Biochemist: Which surface does the binder cover? The target is a transcriptional repressor from Candidatus Poseidoniales, and the design is a 77-residue minibinder.

The target sequence: MSKPSAADQPRRRMTWQKRTIHDAVVDRHDHPTAQELHKELLHHGIGLATVYRNLAHLATEGHIQAVNHRGEIRYDCNMSEHAHASCTMCGALWDIPLPANVELTTSDQILSVEHVSLTLHGVCRNCTT

The starting binder: QFFEILPDENGEYVIVLTPYEGDLYMKVFVKKELAEEILDKLKELARELSKKYRVRLYIFNDDGSKKPLYEFVFEKQ

Co-folded model of the target and the binder:
Amino acid sequence: MSKPSAADQPRRRMTWQKRTIHDAVVDRHDHPTAQELHKELLHHGIGLATVYRNLAHLATEGHIQAVNHRGEIRYDCNMSEHAHASCTMCGALWDIPLPANVELTTSDQILSVEHVSLTLHGVCRNCTT
Amino acid sequence: QFFEILPDENGEYVIVLTPYEGDLYMKVFVKKELAEEILDKLKELARELSKKYRVRLYIFNDDGSKKPLYEFVFEKQ
């Protein structure tokens, strides 16, 4: 049975694709790309455009967030306040705790802070000898 | 860093815009059978974006293939 296109799908069928993609991205700490998720979901017959579309919906709904990391969009299910570490040698990206002594202040040009993004750039243990 | 994901209204393709190293990457994912039908529309959008950026347009089949069906460069206007 062929899967309907996103434009033609009943509300129930949109939900199964979104749920499938949601289940593939949650509880992960490896910050996958849409391409990596799509590869894992090939047996469901979900196209890459559909993966992107549903990831964008999940991000808009606040279930995940997306970051531009070295020219690729990577997805992060950790919605708590946290920071990232990025390896300048291999490009690995992982969650770290927000440093305890960081005070966040608003500027005159931001009326309220909706999100804080902090990334440490360095060389990971795997790239050091 | 800014990025955008632009689904089409009919759900046939998606456009992913990411800036990287001075270029704007415009990656489009679409079923191979439909790619030629939308090619001119995508080129027109890339040309419009090239008013502000050097644009690299890549059009991929919707199956995860790494090799694009089409690729173009639009120099900054």

Structural biologist: Three binder strands and nearby loops cover the target's helix from Leu48 to Ala56 and its strands and turn from Ala66 to Tyr75. Nothing here is assayed; all structures and binding effects are a model's predictions. Each candidate is built on, and compared with, the best design so far, the incumbent.

Biochemist: The backbone of binder Pro19, in the second strand, hydrogen-bonds to target Asn68. Does proline 19 to glutamate make binding less effective?

Structural biologist: No, it is predicted to be more effective, and this becomes the incumbent. Glu19 keeps the bond, and binder Thr18 now rests against target Gly71. Removing proline's ring may let the strand settle better.

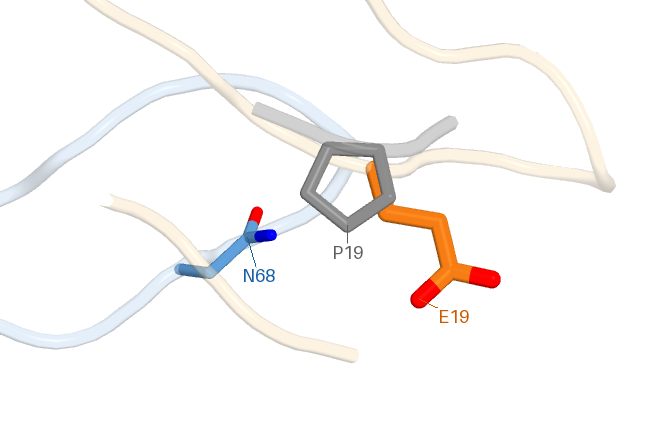
Proline 19 to glutamate beside Asn68, with the old side chain gray, the new orange and target residues blue. Only one of the repeated predictions is pictured each time, with dashes for its possible hydrogen bonds; the text counts only contacts that most of the models share.

Biochemist: Binder Gly11, in a loop, hydrogen-bonds through its backbone to target Arg53, while third-strand Phe29 covers target Leu48 and Tyr52. Is glycine 11 to proline with phenylalanine 29 to tyrosine likely to strengthen binding?

Structural biologist: No, it probably weakens it greatly, and no reliable complex emerges. Proline may distort the loop, or the added hydroxyl may be costly to bury.

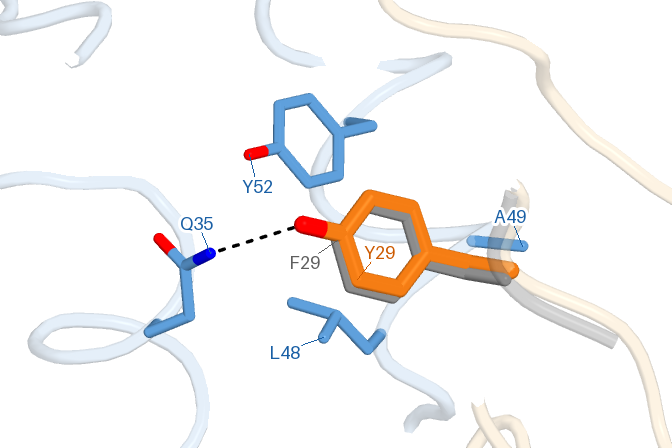
Phenylalanine 29 to tyrosine near target Leu48, Ala49 and Tyr52.

Biochemist: Next come glycine 11 to methionine, tyrosine 20 to aspartate, lysine 27 to glutamate and aspartate 63 to methionine. On the target, the glycine bonds to Arg53, the tyrosine covers Arg70 and Gly71, and the lysine and aspartate graze Gly71 and His38 respectively. What happens to the bound state?

Structural biologist: It is predicted to be severely destabilised, with no dependable placement. Losing the aromatic cover on the turn could contribute, though no substitution is isolated.

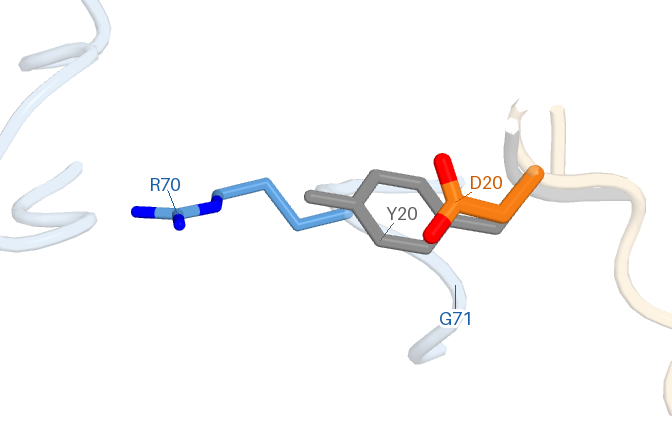
Tyrosine 20 to aspartate, overlaid on the incumbent's pose, beside target Arg70 and Gly71.

Biochemist: Binder Gln1 touches target Asn68, and first-strand Ile5 touches target Ala56 and Ile73. Is the candidate with glutamine 1 to asparagine and isoleucine 5 to valine predicted to bind more strongly?

Structural biologist: Yes, it appears to, and both carry forward. Asn1 still meets Asn68, while Val5 keeps only Ala56. Shorter side chains may fit more easily, but the contacts don't explain the gain.

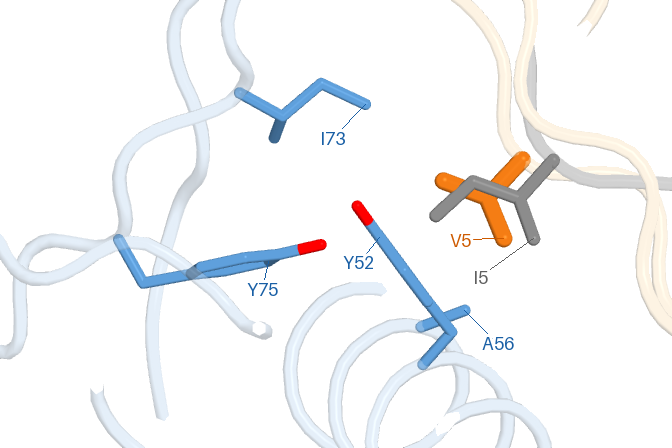
Isoleucine 5 to valine near target Tyr52, Ala56 and Ile73.

Biochemist: Binder Phe3 lies against target Ala66, Val67, Asn68 and Ile73, and binder Tyr20 against Arg70 and Gly71. How do phenylalanine 3 to methionine and tyrosine 20 to glutamate alter recognition?

Structural biologist: Predicted recognition worsens sharply. Met3 keeps the same partners, but Glu20 hardly reaches the turn, and binder Glu19 loses its bond to Asn68. Again, an acid seems a poor replacement for that ring, although methionine may share the blame.

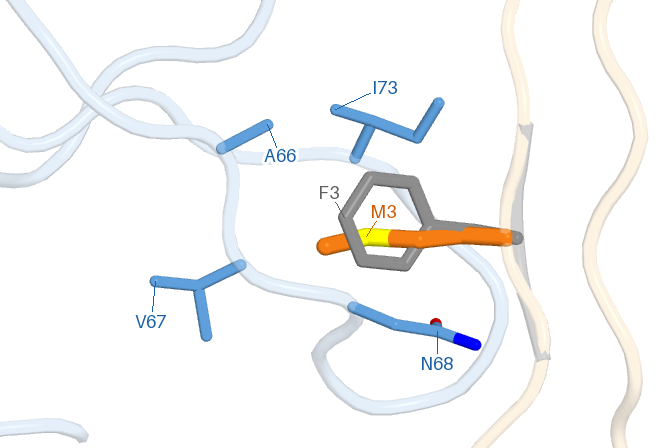
Phenylalanine 3 to methionine among target Ala66, Val67, Asn68 and Ile73.

Biochemist: Consider asparagine 1 to glutamine, glutamate 12 to lysine, valine 14 to threonine and tyrosine 20 to glutamine. On the target, the originals respectively touch Asn68, brush Arg53, contact Ala49 and Tyr52, and cover the turn. Is this binder less effective?

Structural biologist: Yes, far less by prediction, and its position is uncertain. Threonine may put a hydroxyl into a hydrophobic contact, and the ring at 20 is gone too.

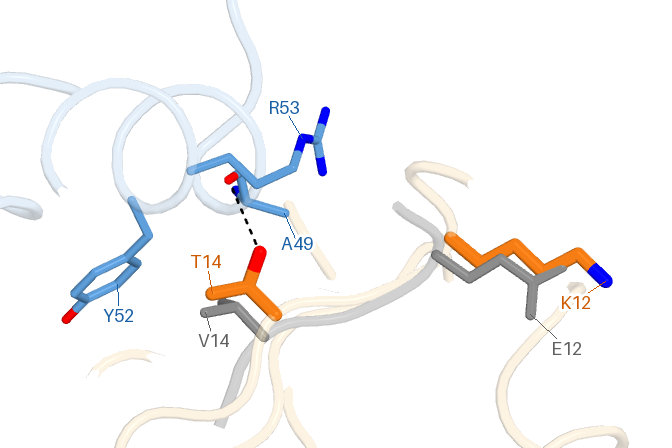
Valine 14 to threonine and glutamate 12 to lysine near target Ala49, Tyr52 and Arg53.

Biochemist: Asp63, in a binder loop, only skims target His38. Is aspartate 63 to asparagine likely to strengthen binding?

Structural biologist: No, it is probably neutral, so the incumbent stays. Asn63 remains peripheral, which may be why the charge matters little. Binder Val5 picks up target Tyr52 without evident benefit.

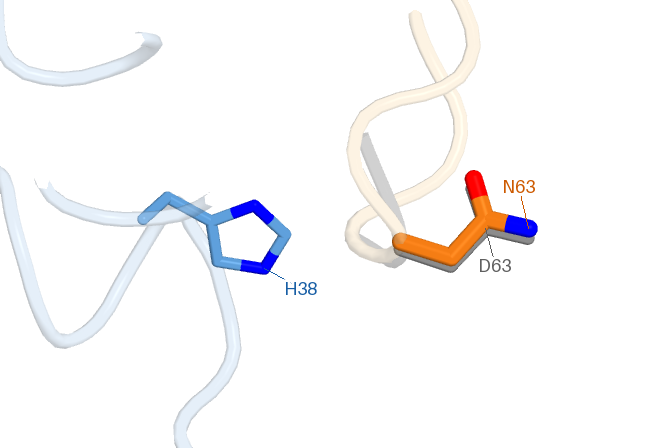
Aspartate 63 to asparagine beside target His38.

Biochemist: With binder Gly11 bonded to target Arg53 and binder Asp63 skimming His38, how would you characterise the impact of glycine 11 to glutamate plus aspartate 63 to histidine?

Structural biologist: The modelled bound state is about as stable, and neither is kept. Glu11 retains the backbone bond and leans on Arg53, while His63 stays marginal. Glycine therefore seems dispensable at 11.

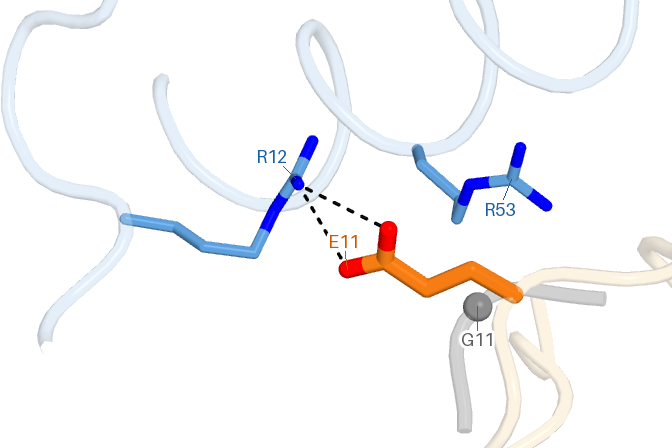
Glycine 11 to glutamate with target Arg12 and Arg53.

Biochemist: Take asparagine 1 to glutamine, phenylalanine 2 to histidine, threonine 18 to serine and aspartate 62 to threonine. The first two originals contact target Asn68. Thr18 bonds to target Gly71 and touches Ile73, and Asp62 bonds to the target backbone at Leu48 and Ala49. Is stronger binding predicted?

Structural biologist: No, it appears far weaker, without a trustworthy arrangement. Asp62 probably caps the start of the target helix, where backbone amides welcome a carboxylate. Losing that, or Thr18's methyl group, could be responsible.

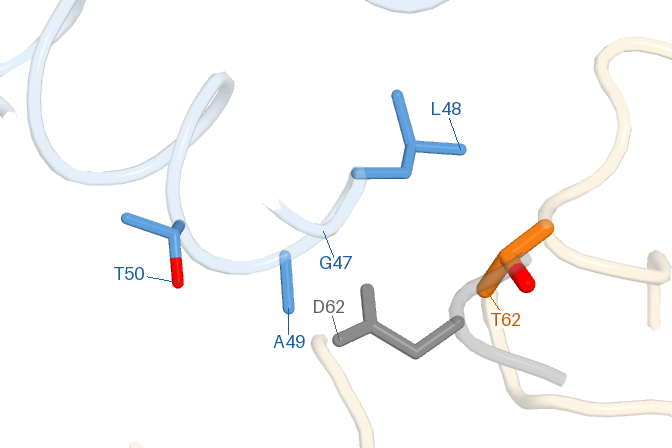
Aspartate 62 to threonine near target Gly47, Leu48, Ala49 and Thr50.

Biochemist: Now phenylalanine 3 to histidine, tyrosine 25 to leucine, phenylalanine 29 to valine and aspartate 63 to asparagine. Phe3 lies on the target strands, Tyr25 has no steady partner, Phe29 covers target Leu48, Ala49 and Tyr52, and Asp63 skims His38. How does recognition change?

Structural biologist: Predicted recognition improves, and all four enter the incumbent. His3 keeps its packing and hydrogen-bonds to target Ala66's backbone. Leu25 reaches target Gly71, whose backbone now bonds to binder Lys27. Val29 keeps the same partners, and Asn63 stays peripheral. The new bonds may help, but the credit cannot be divided here.

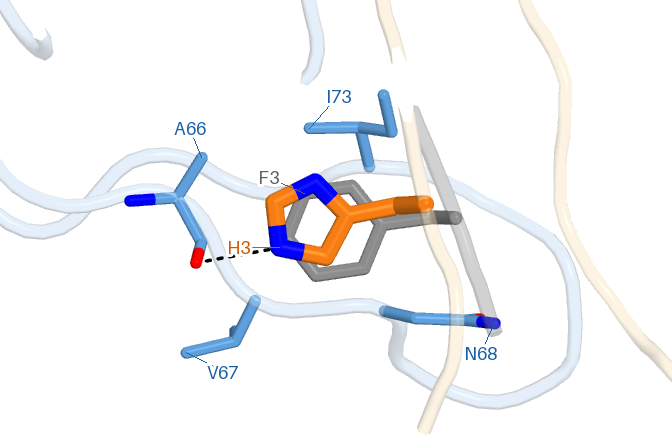
Phenylalanine 3 to histidine among target Ala66, Val67, Asn68 and Ile73.

Biochemist: Binder Val5 touches target Ala56, and binder Asp62 bonds to the start of that helix. Do valine 5 to proline and aspartate 62 to glutamate render the binder less effective?

Structural biologist: Yes, much less, the model predicts. Glu62 keeps the backbone-to-backbone bond with target Leu48 but loses the side-chain bonds, and binder Phe2 and His3 lose their hydrogen bonds too. Glutamate may be too long for capping, and proline may disturb the first strand.

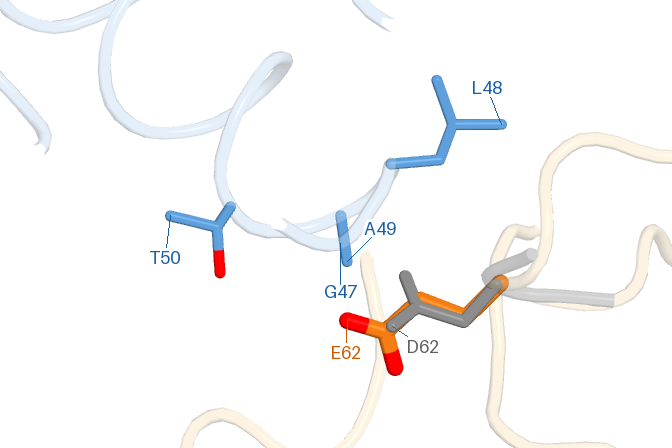
Aspartate 62 to glutamate near target Gly47, Leu48, Ala49 and Thr50.

Biochemist: Then threonine 18 to lysine, leucine 25 to isoleucine, valine 29 to alanine and asparagine 61 to aspartate. Thr18 and Leu25 meet target Gly71, Val29 sits on the helix, and Asn61 grazes target Leu48. Are these likely to strengthen binding?

Structural biologist: No, they probably weaken it drastically, leaving no credible docking. Lysine could crowd the turn, while alanine may leave the helix poorly covered.

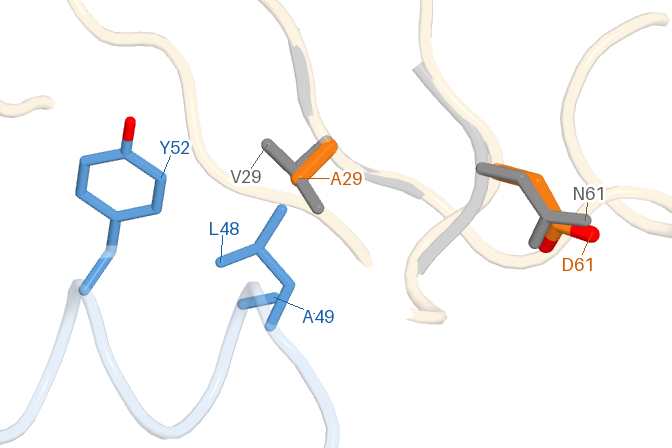
Valine 29 to alanine and asparagine 61 to aspartate, overlaid on the incumbent's pose, near target Leu48, Ala49 and Tyr52.

Biochemist: Binder Lys27 bonds to target Gly71's backbone. What is the impact of lysine 27 to glutamate on the bound state?

Structural biologist: It is strongly destabilised in the prediction. Glu27 merely brushes target Tyr52, and binder Phe2 and His3 lose their hydrogen bonds. A carboxylate cannot donate to a backbone carbonyl, and nearby target Glu72 may repel it.

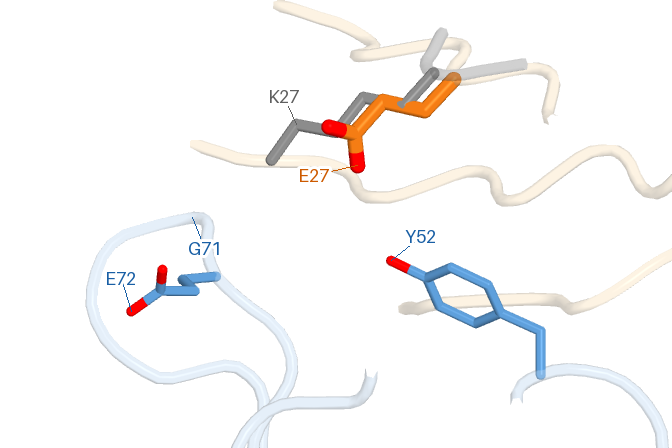
Lysine 27 to glutamate with target Tyr52, Gly71 and Glu72.

Biochemist: What about asparagine 1 to glutamine, with glutamate 19, leucine 25 and valine 29 each to phenylalanine? On the target, the originals respectively graze Asn68, bond to Asn68, touch Gly71 and cover the helix. Is this candidate predicted to bind more strongly?

Structural biologist: No, it appears to bind more weakly. Phe19 and Phe29 preserve their contacts, but Phe25 has no steady partner and binder Lys27 loses its bond. The rings may fit the third strand's site less well.

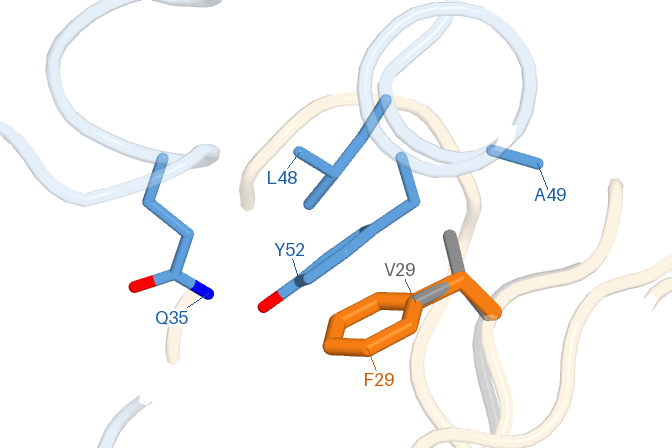
Valine 29 to phenylalanine near target Leu48, Ala49 and Tyr52.

Biochemist: Suppose we combine asparagine 1 to glutamine, histidine 3 to phenylalanine, valine 5 to isoleucine and glutamate 19 to proline. Asn1 and Glu19 face target Asn68, His3 bonds to target Ala66, and Val5 touches target Ala56. How is recognition altered?

Structural biologist: It worsens greatly in the model. With these starting residues restored, the binder shifts, Phe3 cannot make histidine's bond, and binder Phe2, Pro7 and Thr18 lose contacts. The earlier substitutions seem to help seat the sheet, at least as a group.

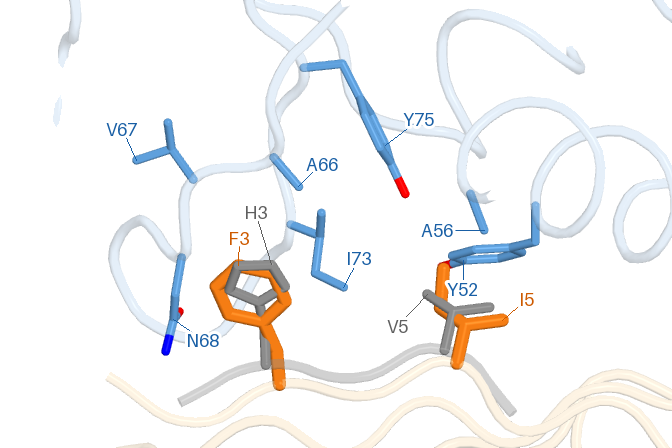
Histidine 3 to phenylalanine and valine 5 to isoleucine near target Ala56, Ala66, Asn68 and Ile73.

Biochemist: Binder Val29 covers target Leu48, Ala49 and Tyr52, and binder Asn63 skims His38 and Leu42. Do valine 29 to phenylalanine and asparagine 63 to aspartate make binding less effective?

Structural biologist: No, it is predicted to be about equally effective, and the incumbent stands. Phe29 keeps Leu48 and Tyr52. Binder Lys27 loses its bond at little cost, so glutamate's penalty there may reflect charge. These reversals also suggest that His3, Leu25 or both drive the earlier gain.

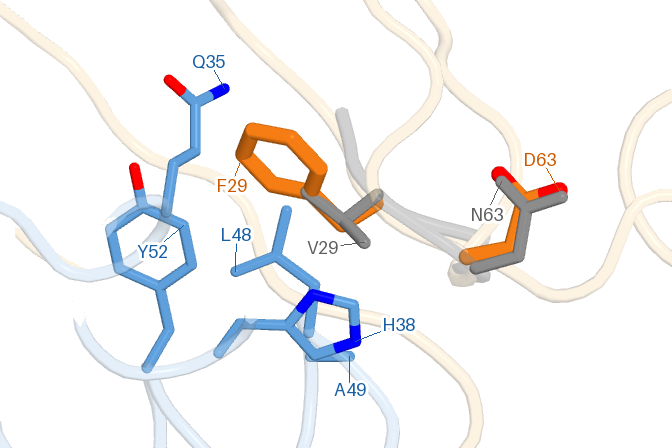
Valine 29 to phenylalanine and asparagine 63 to aspartate near target His38, Leu48 and Tyr52.

Biochemist: Which design is best overall?

Structural biologist: The incumbent, carrying Asn1, His3, Val5, Glu19, Leu25, Val29 and Asn63. It is predicted to bind far better than the start, with a confidently modelled interface.

Its sequence: NFHEVLPDENGEYVIVLTEYEGDLLMKVVVKKELAEEILDKLKELARELSKKYRVRLYIFNDNGSKKPLYEFVFEKQ

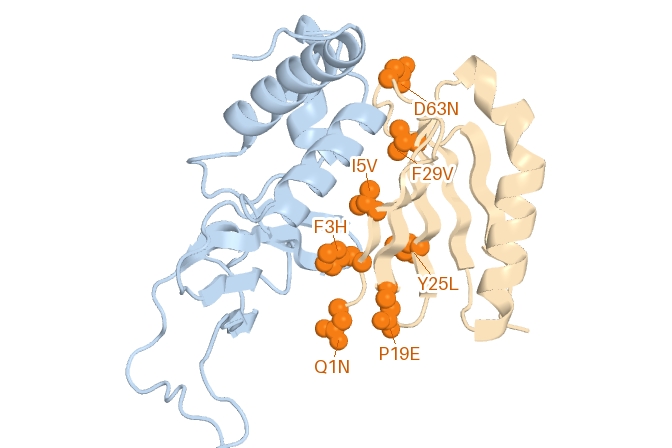
The final complex, target pale blue and binder pale orange, with side chains that differ from the start as orange spheres.

Biochemist: What does this target want from a binder?

Structural biologist: Along the target's strands and turn, the predictions favor a ring that can hydrogen-bond at binder position 3, threonine at 18, glutamate over proline at 19, tyrosine at 20, leucine at 25 and lysine at 27. Against the helix, they favor compact hydrophobic residues at 5 and 14, valine or phenylalanine at 29, and a capping aspartate at 62. Binder Pro7 and Val16 also supply packing but are never varied, while 63 is tolerant.

They disfavor glutamate at 27 most clearly. Proline at 5 or 11, loss of the ring at 20, and replacement of Val14, Thr18 or Asp62 also look risky, though that evidence comes only from combined substitutions.